The target is a DUF302 domain-containing protein from unclassified Acidobacteriota, and the sequence used may be a single domain of it.

Target sequence: MKVRAGMISLGIMAIAITTSAVGGPGRAPQKKAEPSPAPLPSQIGTAKKVFVSNAGGECSPFGQNGFSGGPDRFYNEFYAGIKSWGRFELVGAPADADLVLEIHFVCPIYVADKSSTYDPQFRLNILDPKTHITLWALTEHLPRALLKGNRDKDFDQAMASLVDGLKKVGDKPAAIASRLKN

Its site was built largely from loops, with adjoining strand and helix. One stretch, R144 to R151, mixed basic side chains with exposed leucines, and another ran from K114 into the strand at S116 to Y118. Loop residues around F62 lay nearby.

The starting design was a 92-residue minibinder: MTLEELREKHREVLERVAEKVRRREDPSDEDFELMKEAFADLVFDGIPVGDEERPALAPIAAFFVFGMQSPFNNDSDIDALIRQIEFLLGLR

Here is the predicted structure of the unmutated complex.
Amino acid sequence: MKVRAGMISLGIMAIAITTSAVGGPGRAPQKKAEPSPAPLPSQIGTAKKVFVSNAGGECSPFGQNGFSGGPDRFYNEFYAGIKSWGRFELVGAPADADLVLEIHFVCPIYVADKSSTYDPQFRLNILDPKTHITLWALTEHLPRALLKGNRDKDFDQAMASLVDGLKKVGDKPAAIASRLKN
Amino acid sequence: MTLEELREKHREVLERVAEKVRRREDPSDEDFELMKEAFADLVFDGIPVGDEERPALAPIAAFFVFGMQSPFNNDSDIDALIRQIEFLLGLR
């Protein structure tokens, strides 16, 4: 089969905070009270040792890799980005880690009436190694590109954005820890 | 619809994308959606293109209609894509 069809309807949870355009001229802007953000799990801020887990994935089901570097490129680039960041000591076993960084490269298929769309994306789960509970999750989508050079650039840009997103969650560990624990 | 009707309906995006690809520029998100519509018309209206053209058009349609990763990996693949868009435009 040249296309994987018909897996999953996209579930959409729309929280409609309707700032109803009250139609008509001169409507005032609508304001909604936004909830305060929940605190980040403290385990992320205090962690020192991290195991990077290759959860796998391949987005080219037709036997052709649309990206340079083979099927482990996403893992190798993520590992290098985390190593270059330097926030964590990278360990060789999850039993030695305070967190597991589980990286996936996945391509969900969204089926419409006369079409389908692959949505290549990197999914990062930050796990507690003892309980296997997900503490946090990040997703970065790859835009669709026709030209190989742009596909490879978009791959690198999405991976860099994923690492930057992780930095926002895991940055300032000593300062955060001292405010909350010390 | 006929091939000529497809050409008239989709001429603008077909011309724009061919020109972008000649310049080695990627289509925009809007271009991708309009190309999806063009190739969906080609495939689902059963527009006859001839047995000689069908093998070259099929992977292009799969890319645009089904959102798969691009099979175009070198200049020869890109030149083949341009030739097929020009075929749809009636330029050959």
């Amino acid at each position: 089969m040249k296309v994987r069809a018909g897996m999953i309807s996209l579930g959409i949870m729309a929280i409609a905070i309707t700032t109803s355009a009250v139609g008509g001229p001169g409507r005032a802007p609508q304001k909604k009270a936004e909830p305060s953000p929940a605190p980040l799990p403290s385990q992320i801020g205090t962690a020192k040792k991290v195991f990077v887990s290759n959860a796998g994935g391949e987005c080219s089901p037709f036997g052709q890799n649309g990206f340079s570097g083979g099927p482990d490129r996403f893992y190798n680039e993520f590992y290098a980005g985390i190593k270059s960041w330097g926030r964590f000591e990278l360990v060789g076993a999850p039993a030695d880690a305070d967190l597991v960084l589980e990286i996936h490269f996945v391509c969900p298929i969204y089926v419409a009436d006369k079409s389908s769309t692959y949505d290549p994306q990197f999914r990062l789960n930050i796990l507690d190694p003892k309980t296997h509970i997900t503490l946090w999750a990040l997703t970065e989508h790859l835009p669709r590109a026709l030209l190989k050079g742009n596909r490879d650039k978009d791959f690198d840009q999405a991976m860099a954005s994923l690492v930057d997103g992780l930095k926002k969650v895991g940055d300032k560990p000593a300062a955060i820890a001292s405010r909350l624990k010390n | 619809m006929t091939l000529e009707e497809l050409r008239e309906k989709h001429r603008e995006v077909l011309e724009r994308v061919a020109e972008k690809v000649r310049r080695r520029e990627d289509p925009s998100d809007e271009d991708f959606e309009l190309m999806k519509e063009a190739f969906a018309d080609l495939v689902f209206d059963g527009i006859p293109v001839g047995d000689e053209e069908r093998p070259a058009l099929a992977p292009i349609a799969a890319f645009f209609v089904f959102g798969m990763q691009s099979p175009f990996n070198n200049d020869s693949d890109i030149d083949a894509l341009i030739r097929q868009i020009e075929f749809l435009l009636g330029l050959r």

All structures and outcomes here are model predictions, untested by experiment. Each trial made substitutions in the incumbent, the best design up to that point, and was compared with it.

Trial 1 put Q69M on the binder, and predicted binding was flat against the incumbent. The loop glutamine had only grazed target C59 and S60, whereas methionine lay against target C59, G66 and F67. The added contact brought no evident gain, and the glutamine stayed.

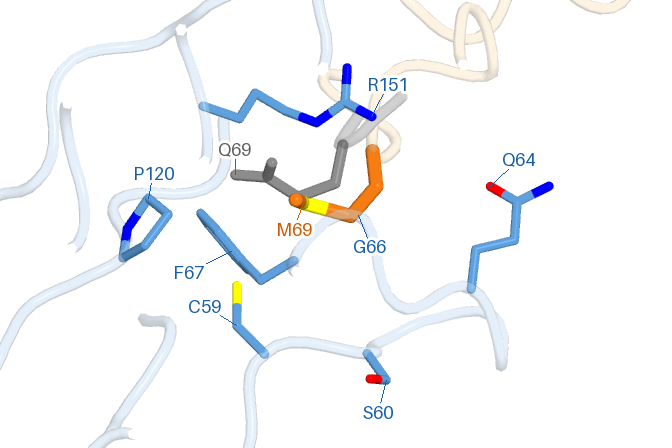
Q69M near target C59, G66 and F67, with the old side chain gray, the new one orange and target residues blue. Dashes in these pictures mark polar contacts in a single prediction; the text follows the consensus of the predictions, so the two can differ.

Trial 2 looked at F64L, F66M and N73F together, and the predicted call was a large loss of binding. In helix 3, binder F64 had skirted target R144 and L146, while F66 had touched target S115 and hydrogen-bonded through its backbone to S116. Binder loop residue N73 had hydrogen-bonded to target R151, which phenylalanine's side chain cannot do. The variant could not be placed reliably, and no single substitution could be blamed.

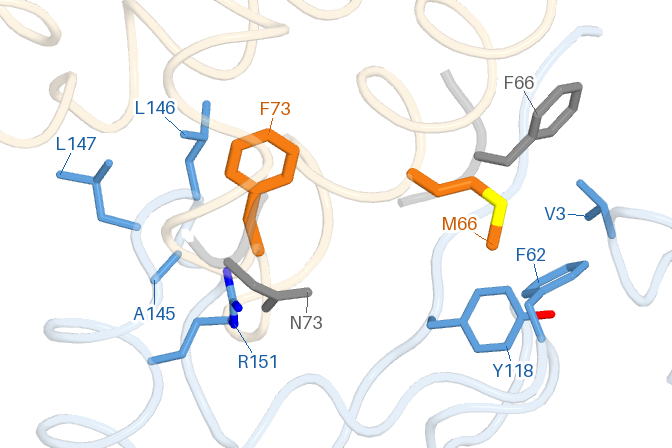
F66M and N73F laid onto the earlier design's pose, with target F62, Y118, L146 and R151 among the residues drawn.

In trial 3, variant F66S behaved in the model much like the incumbent. Serine gave up the contact with target S115 but kept the backbone hydrogen bond to S116, suggesting that the main chain mattered more here than the ring.

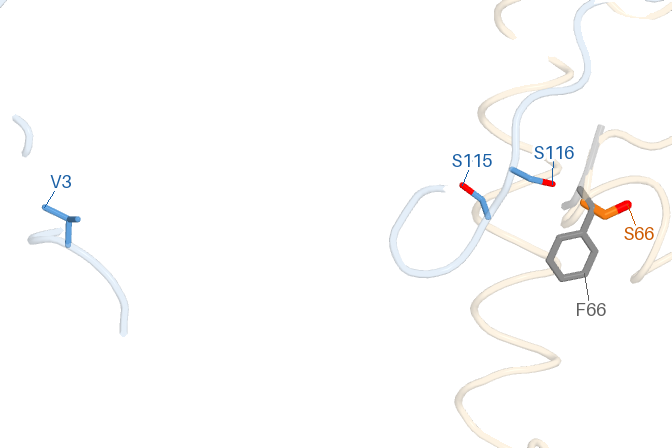
F66S beside target S115 and S116.

Trial 4, N73W, sent predicted binding sharply down. Tryptophan still touched target K148 but lost the hydrogen bond to R151. Binder S70 also lost its packing against target L146 and R151, and binder F66 its contact with S115. The small polar asparagine probably helped seat this loop in a way that a bulky ring could not.

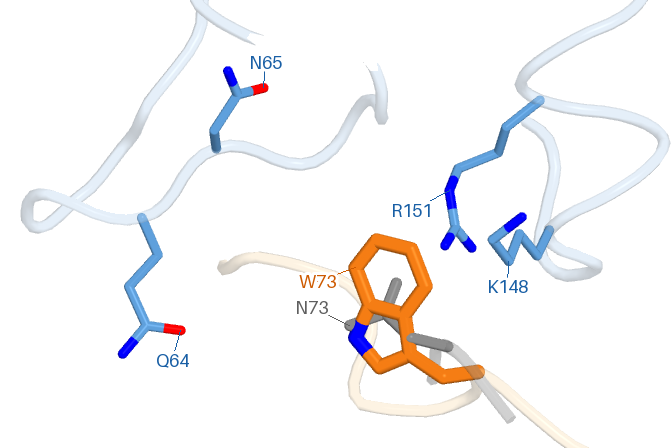
N73W with target K148 and R151.

Trial 5 examined F63H, which was predicted to reduce binding greatly. This helix 3 phenylalanine had rested against target L146, and with histidine no dependable pose emerged. A smaller, more polar ring is a poorer partner for leucine, and may also have unsettled the binder's own packing.

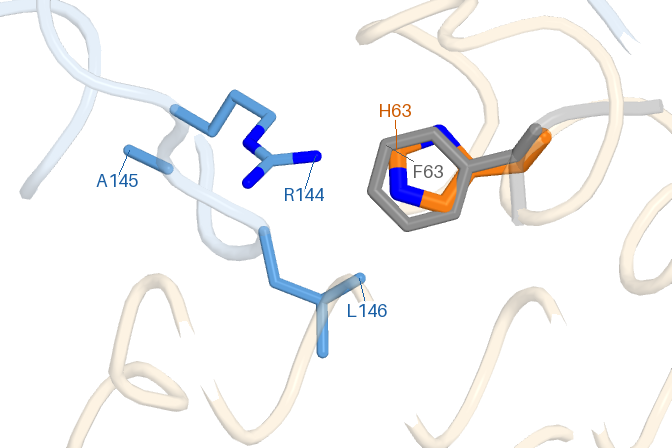
F63H near target R144, A145 and L146.

The F66G variant of trial 6 was modelled as roughly equivalent to the incumbent. Even without a side chain, the residue kept its backbone hydrogen bond to target S116, so the lost S115 contact again looked dispensable. The starting design remained the incumbent.

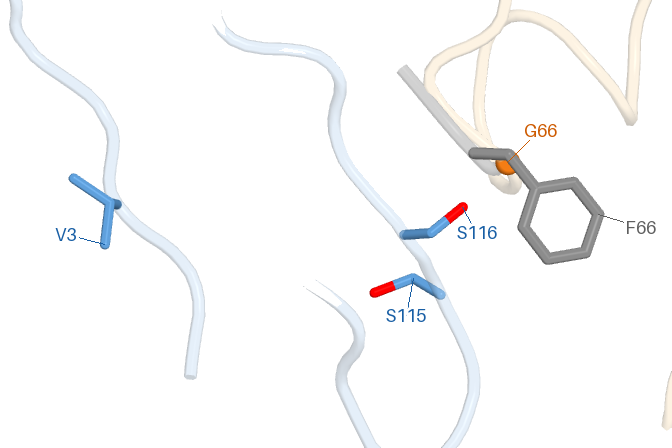
F66G beside target S115 and S116.

With A40I in trial 7, predicted binding went up. The helix 2 alanine had made no lasting contact, but isoleucine reached target K114, which binder F44 also touched. A lysine's long aliphatic stem offers a surface for hydrophobic packing, a plausible source of the gain. Binder Q69 also acquired a hydrogen bond to target Y118. This variant became the incumbent.

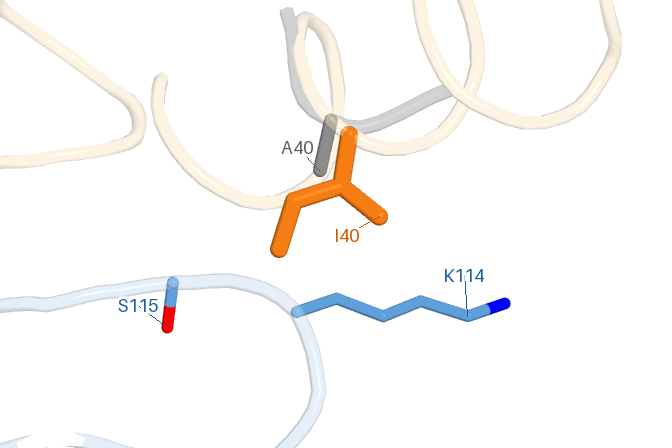
A40I next to target K114 and S115.

Trial 8 combined I40A, F44N and V65M, and the prediction was weaker binding. Alanine no longer reached target K114, and asparagine only brushed it. In helix 3, binder V65 had touched target S115 and paired backbone to backbone with S116. Methionine hardly met either, and binder G67 lost its own backbone bond to S116. The K114 packing and the strand pairing suffered together, so their shares could not be separated.

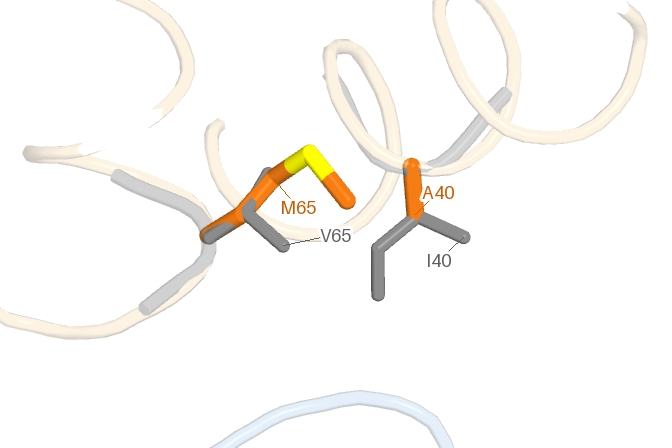
V65M and I40A, with the old binder laid onto the new pose and no target residue close enough to draw.

In trial 9, variant F66M was predicted to bind about as well as the incumbent. Methionine preserved both the contact with target S115 and the backbone bond to S116, although binder Q69 lost its bond to target Y118. This tolerance pointed to F64L, N73F or the combination as the likelier trouble in trial 2.

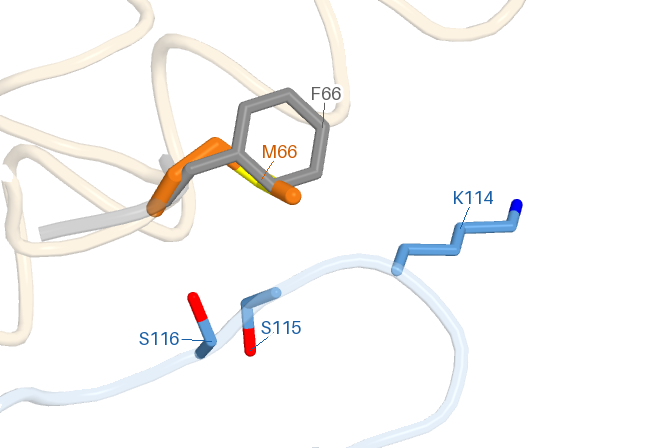
F66M with target K114, S115 and S116.

Trial 10 put D26P, Q69E and F72L into the binder's loops, and predicted binding fell. Binder D26 had lain along target A145 to L147, hydrogen-bonding to N150 and to the backbone of L146 and L147. Proline, which has no polar side chain, kept only a faint contact with N150. Glutamate at 69 lost the bonds to target Y118 and the C59 backbone, while leucine at 72 still met target L146. Losing the D26 network was a plausible cause, but it was not isolated.

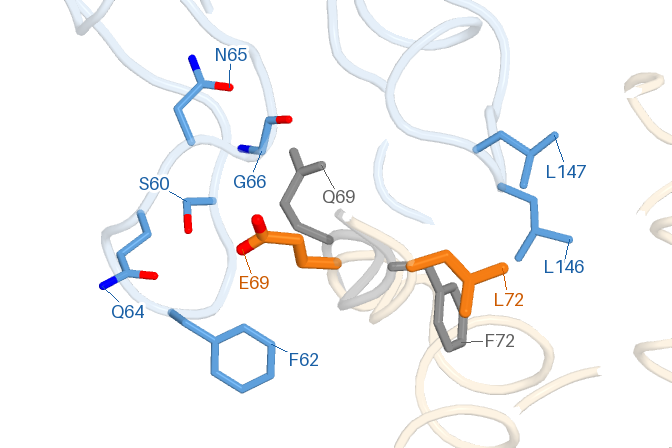
Q69E and F72L, with target Q64, G66, L146 and L147 among the residues drawn.

Trial 11 looked at F32Q, which was predicted to enhance binding. The helix 2 phenylalanine had leaned on target R144 and A145, whereas glutamine hydrogen-bonded to both the side chain and the backbone of R144. The pose shifted, bringing binder F63 against target R144 and A145, with a backbone bond to R144. Binder E33 lost its salt bridge to R144, but binder K36 also moved away from that like charge. The new bonds and the eased repulsion may both have helped, and Q32 was carried forward.

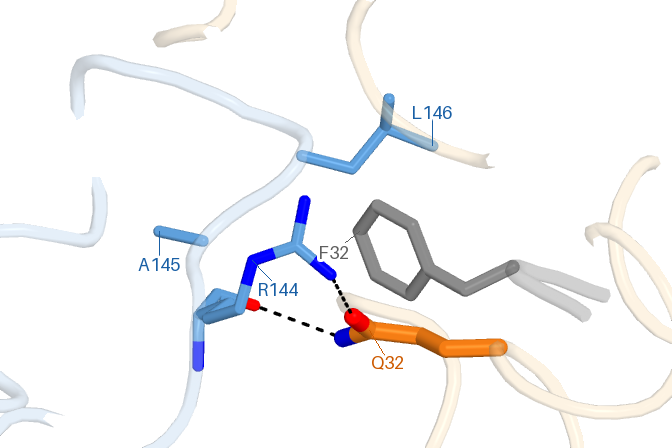
F32Q against target R144, A145 and L146.

Variant F66L, in trial 12, came out level with the incumbent in predicted binding. In the shifted pose, binder F66 offered only its backbone bond to target S116, and leucine did the same.

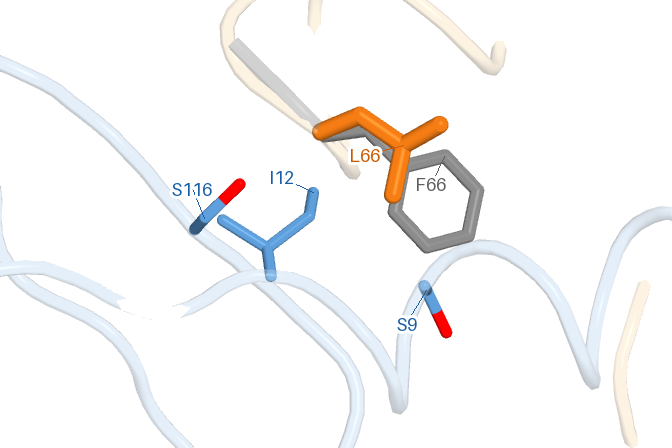
F66L, with the old binder laid onto the new pose and target S9, I12 and S116 drawn.

Trial 13, I78V in helix 4, left predicted binding flat. The shorter valine largely withdrew from target L147, while binder N74 gained contact with L147 and a hydrogen bond to the target G149 backbone. These changes may have offset each other, and the isoleucine stayed.

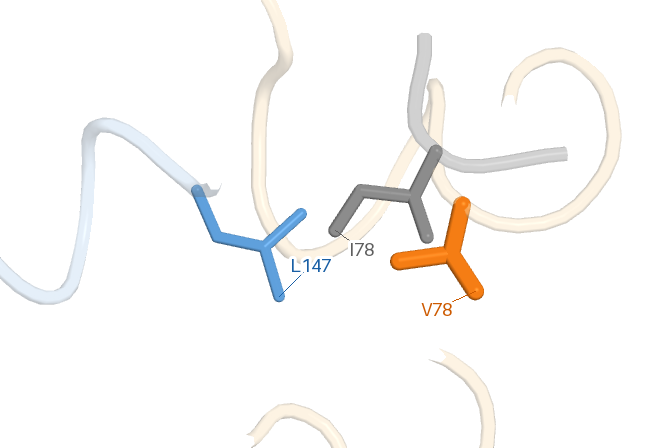
I78V beside target L147.

Trial 14 brought together A18L, P27L and Q32F, and the predicted call was stronger binding. Binder position 18, in helix 1, had no stable target contact before or after. Leucine at loop position 27 met target L146, as proline had. The restored F32 traded glutamine's hydrogen bonds for packing across target R144, A145 and now L146. The pose shifted again, recovering the salt bridge from binder E33 to target R144 and the backbone bond from binder F72 to target R151.

Since glutamine had been preferred in trial 11, the best residue at 32 may depend on its neighbors and the pose. No substitution could be credited alone, and all three entered the incumbent.

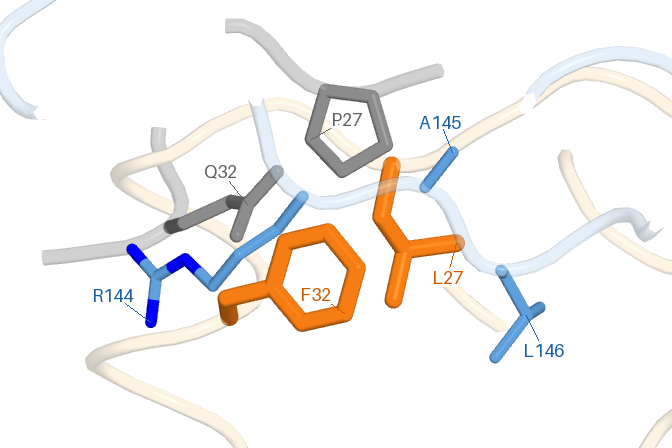
Q32F and P27L around target R144, A145 and L146.

In trial 15, variant F72L was modelled as a weaker binder. Leucine retained the contact with target L146 and the backbone bond to R151. Binder L81 lost touch with target L146, although binder F63 and S70 gained interactions with it. The contacts did not clearly explain the drop, though the larger ring may have organized the packing around L146 better.

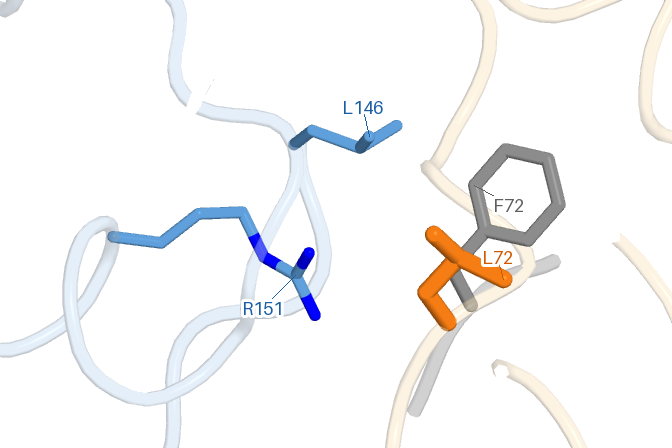
F72L with target L146 and R151.

With D29E in trial 16, predicted binding held steady. Both acids formed a salt bridge from helix 2 to target R144, whose flexible side chain presumably accommodated the extra length.

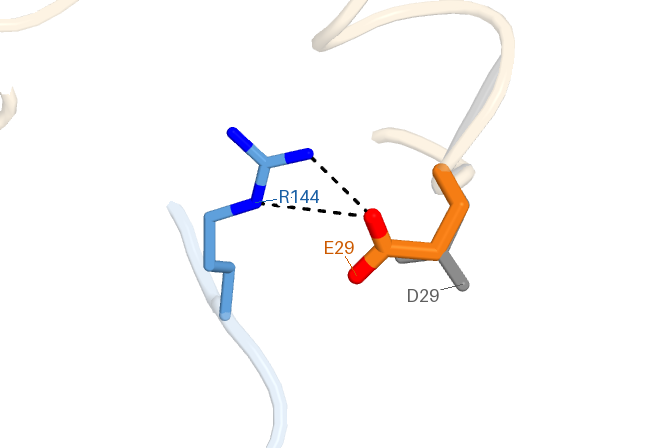
D29E near target R144, with the old binder laid onto the new pose.

Trial 17 examined F32W, which was predicted to reduce binding. Tryptophan covered target R144, A145 and L146, as phenylalanine had. However, binder D26 lost its packing against target A145 and L146 and its bond to the L146 backbone. Binder K36 gained a hydrogen bond to target T117 but came close to the like-charged R144. The larger ring probably pushed the D26 loop out of position.

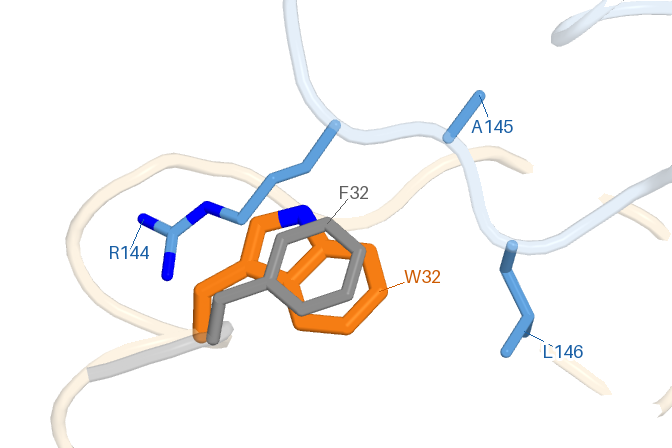
F32W against target R144, A145 and L146.

In trial 18, the variant carrying F32W, F63I and N73V was modelled as a far weaker binder. Tryptophan made the same contacts, and binder D26 again came away from target A145 and L146. Isoleucine at 63 only grazed target L146, like the phenylalanine before it. Valine at 73 touched target K148 but gave up the hydrogen bond to R151. That loss echoed trial 4, though the blame could not be apportioned.

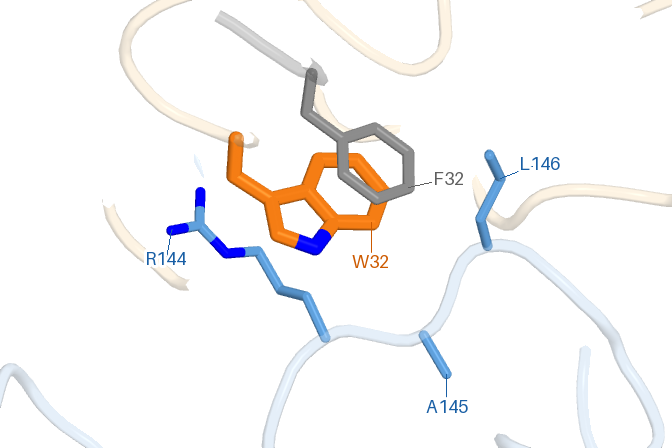
F32W in the trial 18 variant, with target R144, A145 and L146.

The best design overall was that of trial 14, which differed from the start by A18L, P27L and A40I. It had a confidently modelled interface and was predicted to bind far better than the starting design.

Final sequence: MTLEELREKHREVLERVLEKVRRREDLSDEDFELMKEAFIDLVFDGIPVGDEERPALAPIAAFFVFGMQSPFNNDSDIDALIRQIEFLLGLR

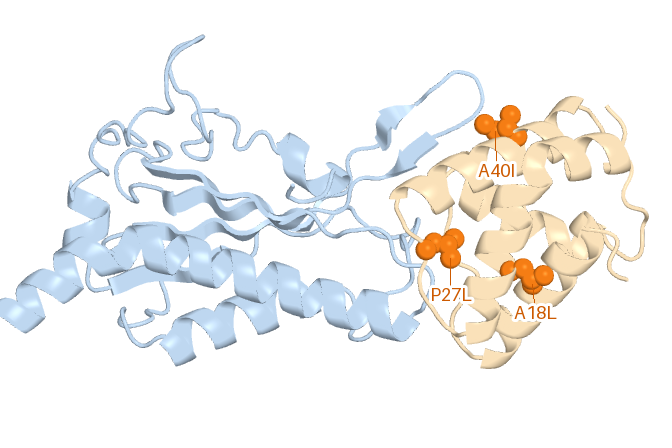
The final complex, with the target pale blue, the binder pale orange and side chains that differ from the start as orange spheres.

For this target, the predictions favored a hydrophobic surround for L146, supplied by binder L27, F32, F72 and L81, with polar anchors alongside. Those anchors were binder D26, bonded to target N150 and the L146 and L147 backbone, and binder S70 and N73, bonded to target R151. Target R144 was met by acids at binder 29 and 33, with either aspartate or glutamate serving at 29. At the other stretch, the models favored hydrophobic side chains at binder 40 and 44 against target K114, and backbone bonds from binder 65 and 66 to target S116.

Binder position 66 accepted every side chain tried alone, 69 accepted methionine and 78 accepted valine. Position 32 suited glutamine or phenylalanine, depending on context. The predictions argued against tryptophan at 32, replacing the phenylalanines at 63 and 72, and exchanging N73 for a bulky or hydrophobic residue. Less directly, they also warned against disturbing the D26 hydrogen bonds or the backbone pairing with target S116.